The starting design is a 67-residue minibinder of three helices, modelled against a pyridoxamine 5'-phosphate oxidase N-terminal domain-containing protein from Actinomycetota.

Target sequence: MTDKTNGHKGLHPKVTELASADNFAALTTLMPDGHPQTQVMWVDADGDHLLINTEVHRQKFRNVERDPRVTLTIWDKEDPYTFVEVRGEVVEKAKGPEARRHIDELSHKYHGKPYGTPIRSERVMLRIAPLRQVIRMPS

Starting binder sequence: MNREQYLKRLEEVTQMVFKAEDDGDQFAYEDAAYLFSQLFAIFKKNKEMFTEEDSERIINMLFYHLN

Co-folded model of the target and the binder:
């Protein structure tokens, strides 16, 4: 029923499955005073890491720049009793053309078009390594 | 609220978001983001009032807040 992984060598297959589909993720980061901040975001995965894309002026980026600890919860939007929790750390903050391509890839996944939203600061792709993965599935 | 009034208000709220970000004012940002969420709710219930171009503009602002 519950599947927990302490020895991570990459993403659990169910985490990859949920992150690769067009499910939403709840990203939790830590404010300067340690209070958690949670936002719903787009997500994907590259086999070993979860990927999040944002801009450098956003609070969530300032949070992870200071403290790389994050939690991602991803639920199946067609069956929300199926979900995964990934407690992890941001291990890379990739900028430039890679980050720009990535937000377009995410936009294509969720909206079917390149990212058409105004960009007000540098895009950054956050690469998140799993430290602990908890899987919840009915049946 | 009609289409023209809506789009004018959307522009005002968008500028409030950008000003809050430029000022580094997280509380003002959260207030402006809430105002946008109310506009988005109106959009969802009145999609027939908007052109395809209008709808794309509104949806892109939702994605701005998400990412």
């Amino acid at each position: 029923m519950t599947d927990k992984t302490n020895g991570h060598k990459g993403l659990h297959p169910k985490v990859t499955e949920l992150a690769s589909a067009d499910n939403f993720a709840a990203l939790t980061t830590l404010m300067p005073d340690g209070h958690p901040q949670t936002q719903v975001m787009w997500v994907d995965a590259d086999g070993d890491h979860l990927l999040i894309n944002t801009e450098v002026h956003r609070q969530k980026f300032r949070n992870v720049e200071r403290d790389p600890r994050v939690t991602l919860t991803i639920w199946d939007k067609e069956d929300p009793y199926t979900f995964v929790e990934v407690r992890g750390e941001v291990v890379e903050k990739a900028k430039g053309p890679e980050a720009r391509r990535h937000i377009d890839e995410l936009s294509h996944k969720y909206h079917g078009k390149p990212y058409g939203t105004p960009i007000r600061s540098e895009r950054v792709m956050l690469r998140i390594a799993p430290l602990r993965q908890v899987i919840r599935m009915p049946s | 609220m009609n289409r023209e009034q809506y789009l004018k208000r959307l522009e005002e709220v968008t500028q409030m978001v950008f000003k809050a970000e430029d000022d580094g004012d997280q509380f003002a940002y959260e207030d402006a983001a809430y105002l946008f969420s109310q506009l988005f709710a109106i959009f969802k219930k009145n999609k027939e009032m908007f052109t395809e171009e209008d709808s794309e503009r509104i949806i892109n602002m939702l994605f701005y807040h998400l990412n």

The binder's third helix and C-terminus supply most of the interface. Along this stretch, Glu56 meets target His111 and Lys113, Asn60 lies against target Gly116 and Thr117, and Tyr64 sits among target His57, Arg58, Thr117 and Arg120. Binder Phe63, Leu66 and Asn67 gather around target Trp42. From the first helix, Phe18, Glu21 and Asp22 all reach target Arg120, while Gln26 of the second helix rests on target Gln59.

All structures and binding changes here are computed by structure prediction, not measured. Each variant is compared with the parent sequence, the best design up to that point, and all mutations are in the binder.

## Variant 1: I59M

I59M leaves predicted affinity essentially unchanged. Ile59, in the third helix, only grazes target His111, and methionine does the same. Exchanging one hydrophobic side chain for another appears to matter little at so marginal a contact, and the parent keeps isoleucine.

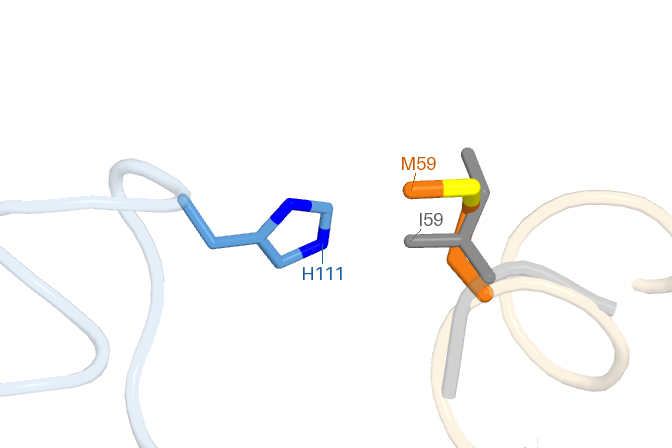
I59M beside target His111, with the old side chain in gray, the new one in orange and the target in blue. Dashes in these pictures mark polar contacts in a single prediction; the description keeps to bonds found in a majority of the models.

## Variant 2: F18Y and E21L

With F18Y and E21L in the first helix, the variant is a poorer predicted binder. Tyr18 lies against target Arg120 just as phenylalanine does. Leu21 still touches target His57 and Arg58, but cannot reproduce the glutamate's hydrogen bond to His57 or its salt bridges to Arg58 and Arg120. A nonpolar group may suit this basic patch poorly, although the two mutations cannot be judged separately.

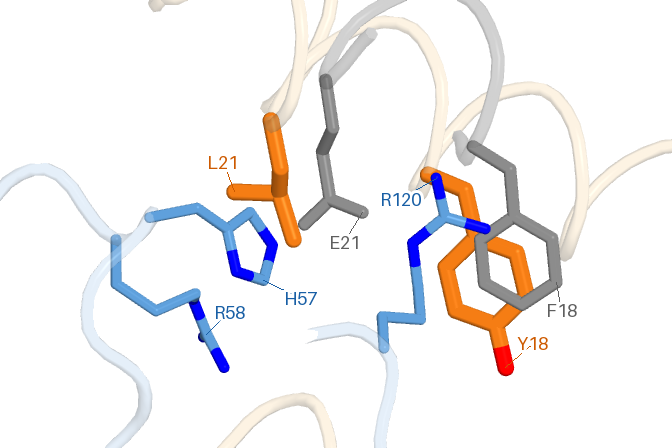
E21L and F18Y with target His57, Arg58 and Arg120.

## Variant 3: F18W and E21D

Pairing F18W with E21D is computed to be favorable. Trp18 retains the contact with target Arg120, and its larger ring may give the flat guanidinium group a broader surface to rest on. The shorter Asp21 still touches target His57 but gives up the hydrogen bond and both salt bridges. Elsewhere, binder Leu66 loses its backbone hydrogen bond to target Lys60.

The contacts do not readily explain the gain, but they show that the salt bridges of Glu21 are dispensable in this setting. Both mutations enter the parent sequence.

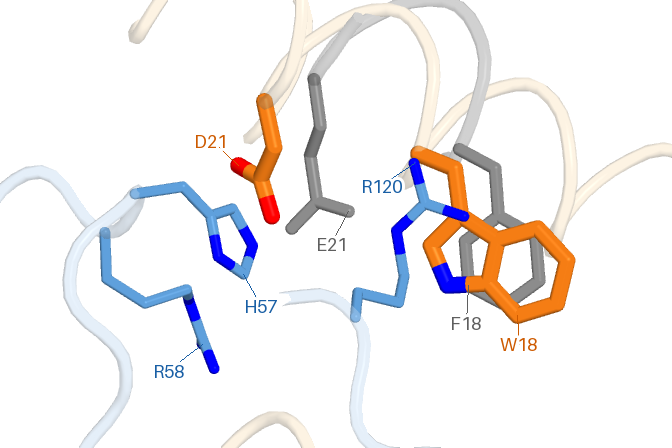
E21D and F18W facing target His57, Arg58 and Arg120.

## Variant 4: F63M and Y64T

Predicted affinity falls sharply with F63M and Y64T. In the parent's third helix, Phe63 lies against target Trp42 and His111, while Tyr64 hydrogen-bonds to target His57 and contacts Arg58, Thr117 and Arg120. The variant cannot be placed reliably on the target, so its contacts are unknown. Removing two adjacent aromatic rings probably takes away much of the helix's packing surface.

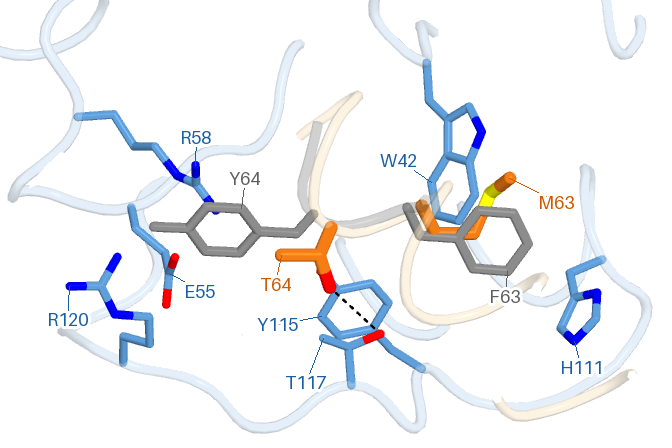
Y64T and F63M amid target residues including Trp42, Arg58, His111 and Thr117.

## Variant 5: N60T and L66E

The variant carrying N60T and L66E is a much poorer predicted binder, with no dependable binding geometry. The parent's Asn60 hydrogen-bonds to the backbone of target Gly116, and its Leu66 contacts target Val40 while sharing a main-chain hydrogen bond with Trp42. Threonine may lack the reach of the amide, and glutamate would bring a charge to a nonpolar surface. Either could account for the loss.

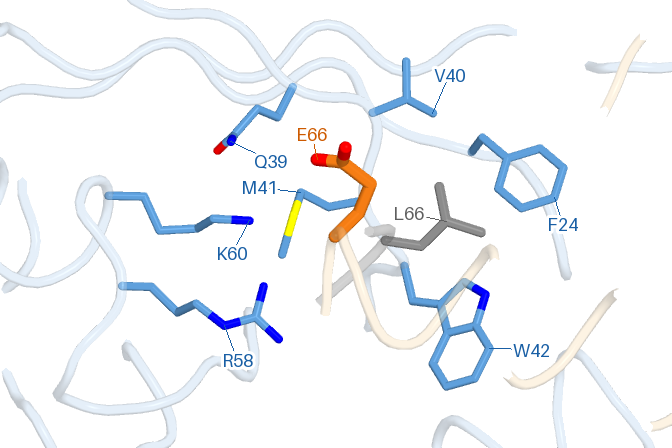
L66E and its target surroundings, including Val40, Trp42 and Lys60.

## Variant 6: Q26Y and Y64D

Together, Q26Y and Y64D are computed to be strongly unfavorable. The first puts a bulky ring where Gln26 meets target Gln59, and the second replaces the ring of Tyr64 with a short carboxylate. Aspartate might seem a natural partner for target Arg58 and Arg120, yet no convincing complex emerges. Charge may be a poor substitute for aromatic packing here, though Q26Y could also contribute.

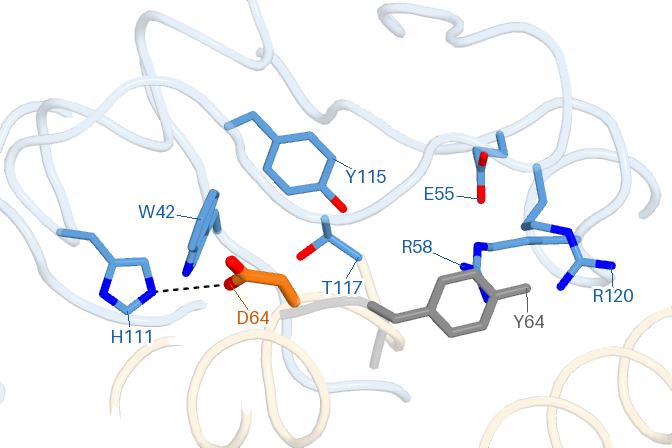
Y64D among target residues including Glu55, Arg58, Thr117 and Arg120.

## Variant 7: E56K and N67I

E56K with N67I lowers predicted affinity greatly and leaves the binder's placement uncertain. In the parent, Glu56 forms a hydrogen bond with target His111 and a salt bridge with Lys113, so lysine would face a like charge. The binder's terminal Asn67 nestles against target Trp42 and Ile103, with backbone hydrogen bonds to target Thr54, Arg58 and Lys60. A branched isoleucine may fit that site badly, but its effect is confounded with the charge reversal.

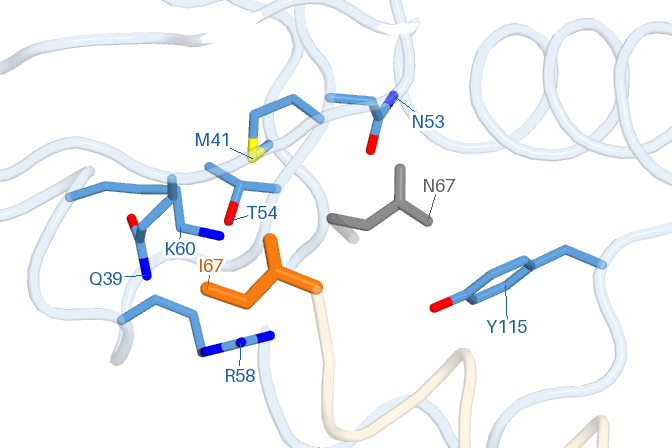
N67I, laid onto the parent's pose, near target residues including Thr54, Arg58 and Lys60.

## Variant 8: E56P and Y64F

Combining E56P and Y64F gives a far poorer predicted binder, whose contacts cannot be assigned with confidence. Phenylalanine keeps the ring of Tyr64 but lacks the hydroxyl that bonds to target His57. Proline removes the charge that pairs with target Lys113 and, having no backbone amide hydrogen, may distort the third helix. The result therefore does not establish the value of the hydroxyl alone.

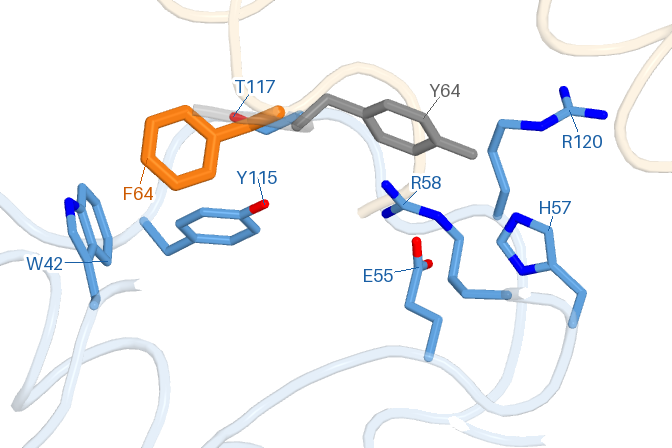
Y64F, superimposed on the parent's pose, with target residues including His57, Arg58 and Thr117.

## Variant 9: W18F and N60H

When W18F is joined by N60H, predicted affinity falls steeply. The restored Phe18 still contacts target Arg120, and His60 repeats the asparagine's packing and hydrogen bonds with target Gly116 and Thr117. Farther away, binder Asn67 loses touch with target Ile103. These modest differences do not explain so large a fall: similar contacts need not mean similar predicted binding.

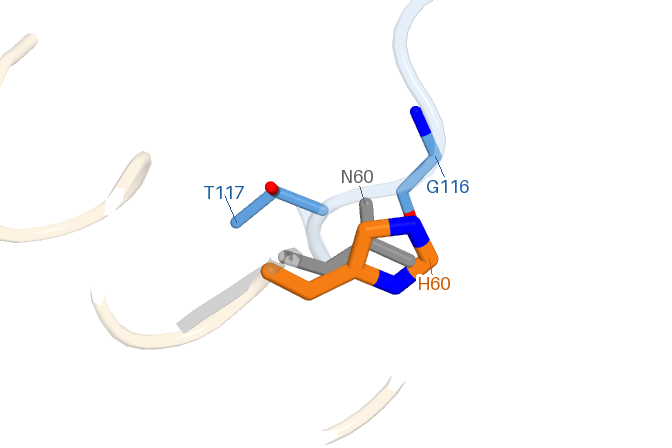
N60H against target Gly116 and Thr117.

## Variant 10: N60Q and Y64W

The pair N60Q and Y64W is computed to be highly unfavorable. Gln60, one methylene longer than asparagine, stays against the target loop but loses the hydrogen bond to the Gly116 backbone. Trp64 keeps contact with target Arg58 and Thr117 but neither bonds to His57 nor rests on Arg120. Binder Gln26 also parts from target Gln59. Both mutations preserve chemical class, which suggests that the exact placement of polar groups matters at one or both sites.

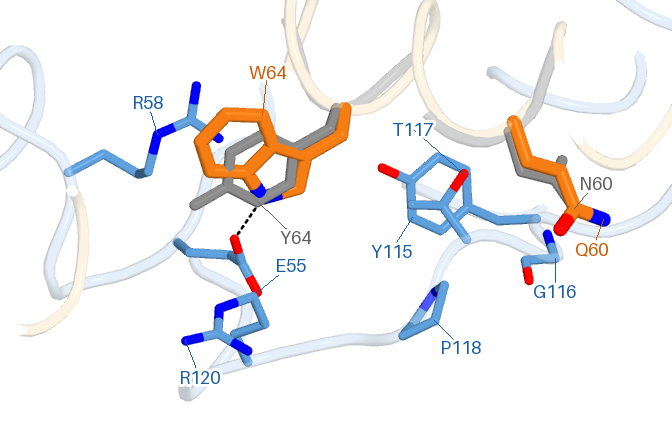
Y64W and N60Q with target residues including Arg58, Gly116, Thr117 and Arg120.

## Variant 11: I59N and Y64L

I59N and Y64L make a much poorer predicted binder, and no reliable bound arrangement is found. Leucine is hydrophobic but has neither the flat face nor the hydroxyl of Tyr64. Since Ile59 only brushes target His111, position 64 is the likelier cause, although asparagine at 59 could weaken the helix.

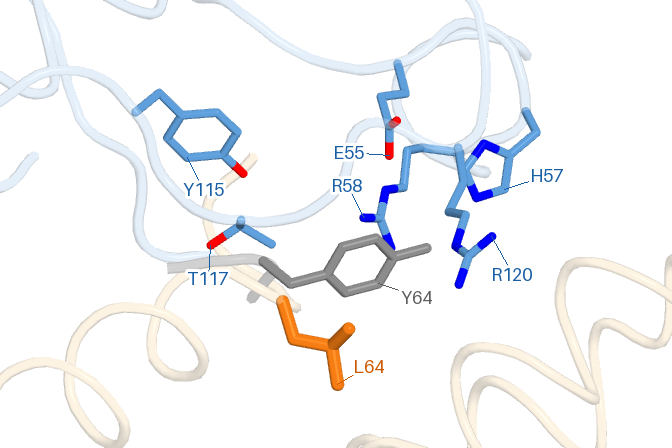
Y64L near target residues including His57, Arg58 and Thr117.

## Variant 12: E56Y

With E56Y alone, predicted affinity falls. The hydrogen bond to target His111 and the salt bridge to Lys113 disappear, and Tyr56 makes only a glancing contact with target Gly116. This single mutation suggests that the carboxylate provides useful polar interactions that added bulk does not replace.

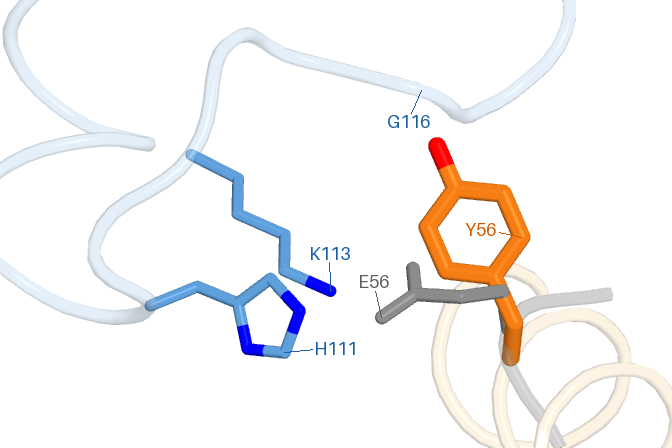
E56Y beside target His111, Lys113 and Gly116.

## Variant 13: E56Y and Y64L

E56Y combined with Y64L is computed to be severely unfavorable. E56Y alone has a smaller cost and still yields a defined complex, whereas this variant has no trustworthy position on the target. The comparison assigns the additional damage to Y64L, probably through loss of the tyrosine's packing and its hydrogen bond to target His57.

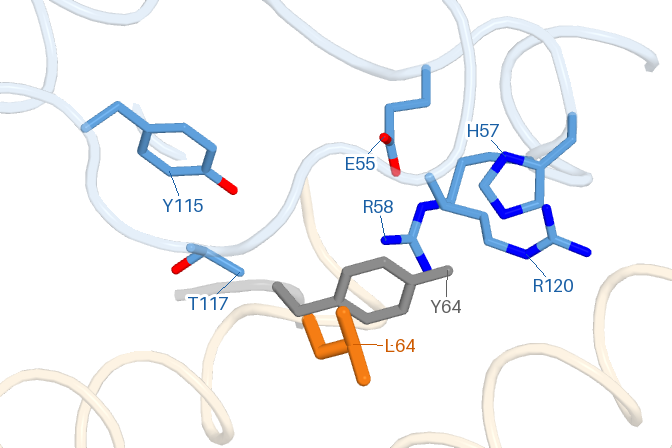
Y64L in the site that includes target His57, Arg58, Thr117 and Arg120.

## Variant 14: H65F

Predicted affinity rises with H65F. His65, in the third helix, lightly touches target Val40 and Arg58, and Phe65 keeps only the slight contact with Val40. The gains appear elsewhere: binder Trp18 now reaches target Pro118, and binder Tyr64 adds a hydrogen bond to target Arg58. Phenylalanine may thus act indirectly, by adjusting how the binder sits. H65F joins F18W and E21D in the parent sequence.

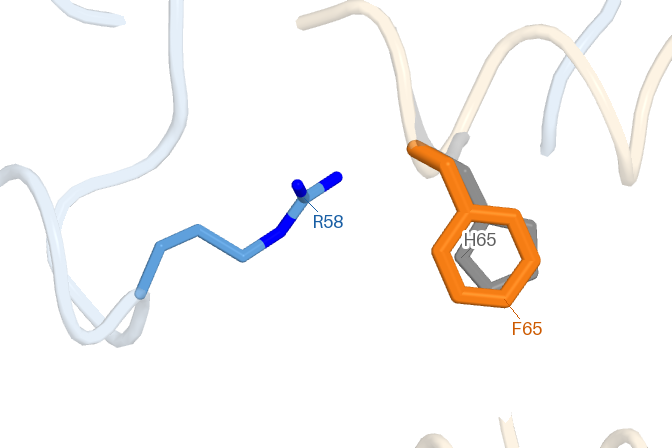
H65F next to target Arg58.

## Variant 15: G24D and E56S

The variant with G24D and E56S is a poorer predicted binder. In the loop after the first helix, Asp24 turns a faint contact with target Arg62 into a salt bridge, and binder Asp21 gains a hydrogen bond to target His57. Ser56, however, makes no lasting contact in place of the glutamate's bonds to target His111 and Lys113. That loss, consistent with E56Y, may outweigh the gains, though replacing a loop glycine could carry its own cost.

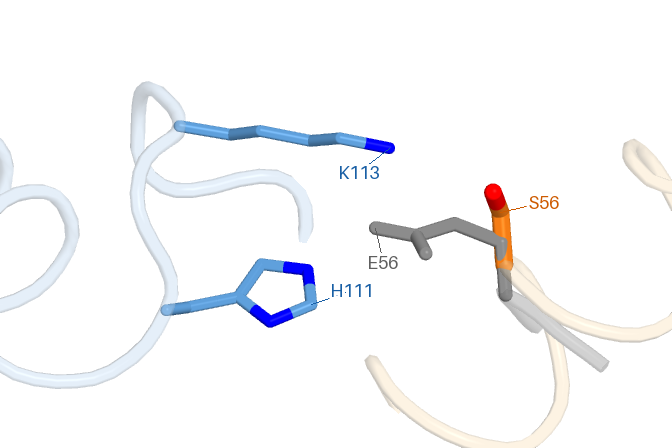
E56S with target His111 and Lys113.

## Variant 16: Y64R

Y64R causes a large fall in predicted affinity. Arg64 still lies against target Arg58 and Thr117, but it loses the tyrosine's hydrogen bonds to His57 and Arg58 and brings a positive charge close to Arg58. Binder Glu56 also loses its bond to target His111, while binder Asn67 trades packing against target Trp42 for contacts with Tyr115 and Arg123. This variant isolates the importance of Tyr64, with lost hydrogen bonds and charge repulsion as plausible causes.

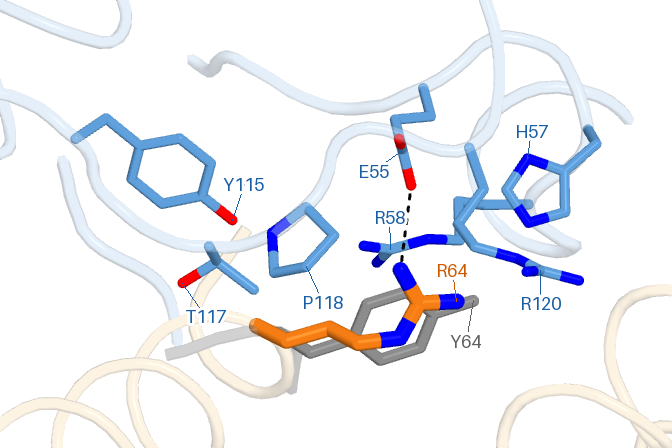
Y64R among target residues including His57, Arg58 and Thr117.

## Variant 17: W18Y and Y64T

W18Y together with Y64T is computed to be very unfavorable. Tyr18 contacts target Arg120 but no longer reaches Pro118. Thr64 retains only the backbone hydrogen bond to target Arg58, with none of the tyrosine's side-chain interactions. Binder Asp21 gains a hydrogen bond to target His57 and a salt bridge to Arg120, but these apparently cannot compensate.

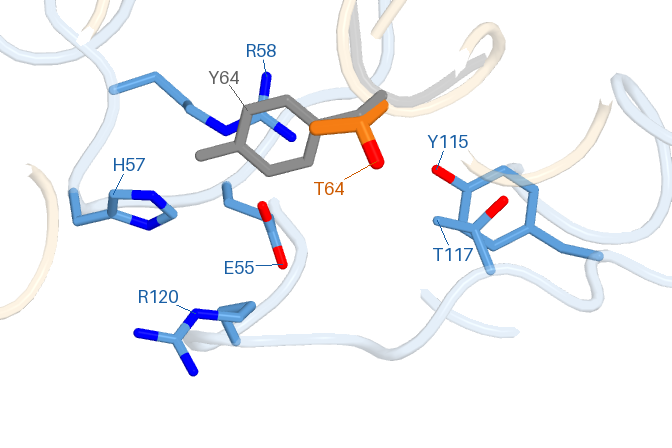
Y64T with target residues including His57, Arg58, Thr117 and Arg120.

## Variant 18: L10F and F27D

L10F and F27D yield a better predicted binder. Neither position 10, in the first helix, nor position 27, in the second, makes a persistent target contact before or after mutation, so the contacts offer no explanation. Phe10 might improve packing within the binder, and Asp27 might complement the target's basic patch from a distance, but both ideas are conjecture. Both mutations are kept.

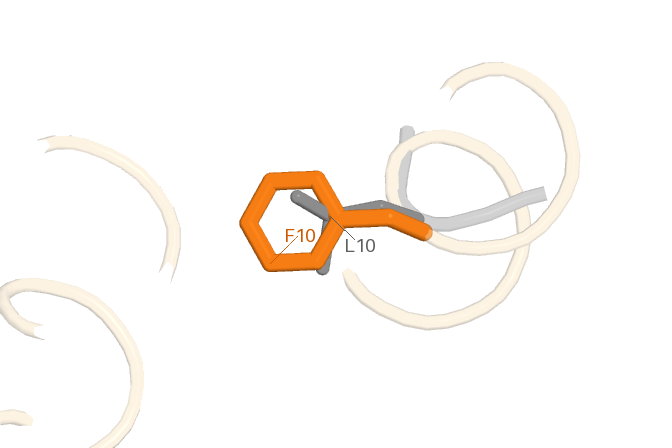
L10F, with no target residue near enough to be shown.

## The resulting design

Variant 18 is the best design overall. It carries L10F, F18W, E21D, F27D and H65F, has a confidently modelled interface, and is a far better predicted binder than the starting design.

Final binder sequence: MNREQYLKRFEEVTQMVWKADDDGDQDAYEDAAYLFSQLFAIFKKNKEMFTEEDSERIINMLFYFLN

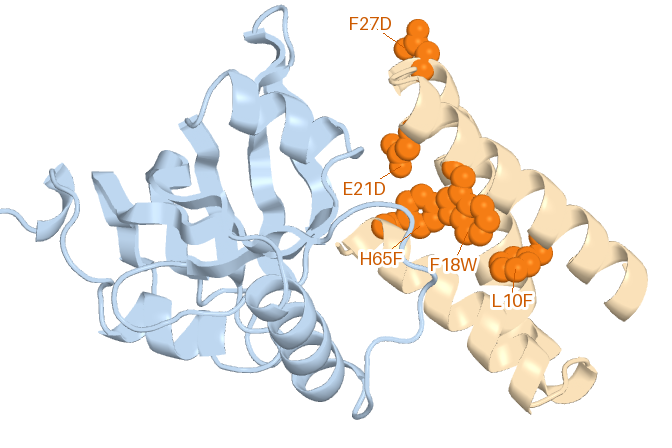
The whole final complex, with the target in pale blue, the binder in pale orange and the side chains that differ from the start as orange spheres.

## What this target wants from a binder

The predictions favor keeping the main contacts of the third helix, most clearly Tyr64. Its ring lies against target Arg58 and Thr117 while it hydrogen-bonds to His57 and Arg58. Every variant that replaces it, whether with a small, aliphatic, charged or different aromatic residue, fares much worse, although most carry a second mutation.

Around it, the favored binder has a short amide, Asn60, for the target backbone at Gly116 and Thr117. It places the hydrophobic Phe63 and Leu66 and the terminal Asn67 around target Trp42. Support for these four positions comes only from contacts and paired mutations. Glutamate is preferred at binder position 56, near target His111 and Lys113, though it is not among the final model's main contacts.

On the first helix, the predictions favor Trp18 paired with Asp21, setting a broad ring against target Pro118 and Arg120 and a short acid beside His57, while binder Asp22 forms a salt bridge with Arg120. They disfavor a positive charge at position 64, and an added salt bridge does not rescue variants that lose established contacts. Gains can also come from positions with little or no target contact, as with Phe65 and the pair Phe10 and Asp27, while the central side chains stay in place.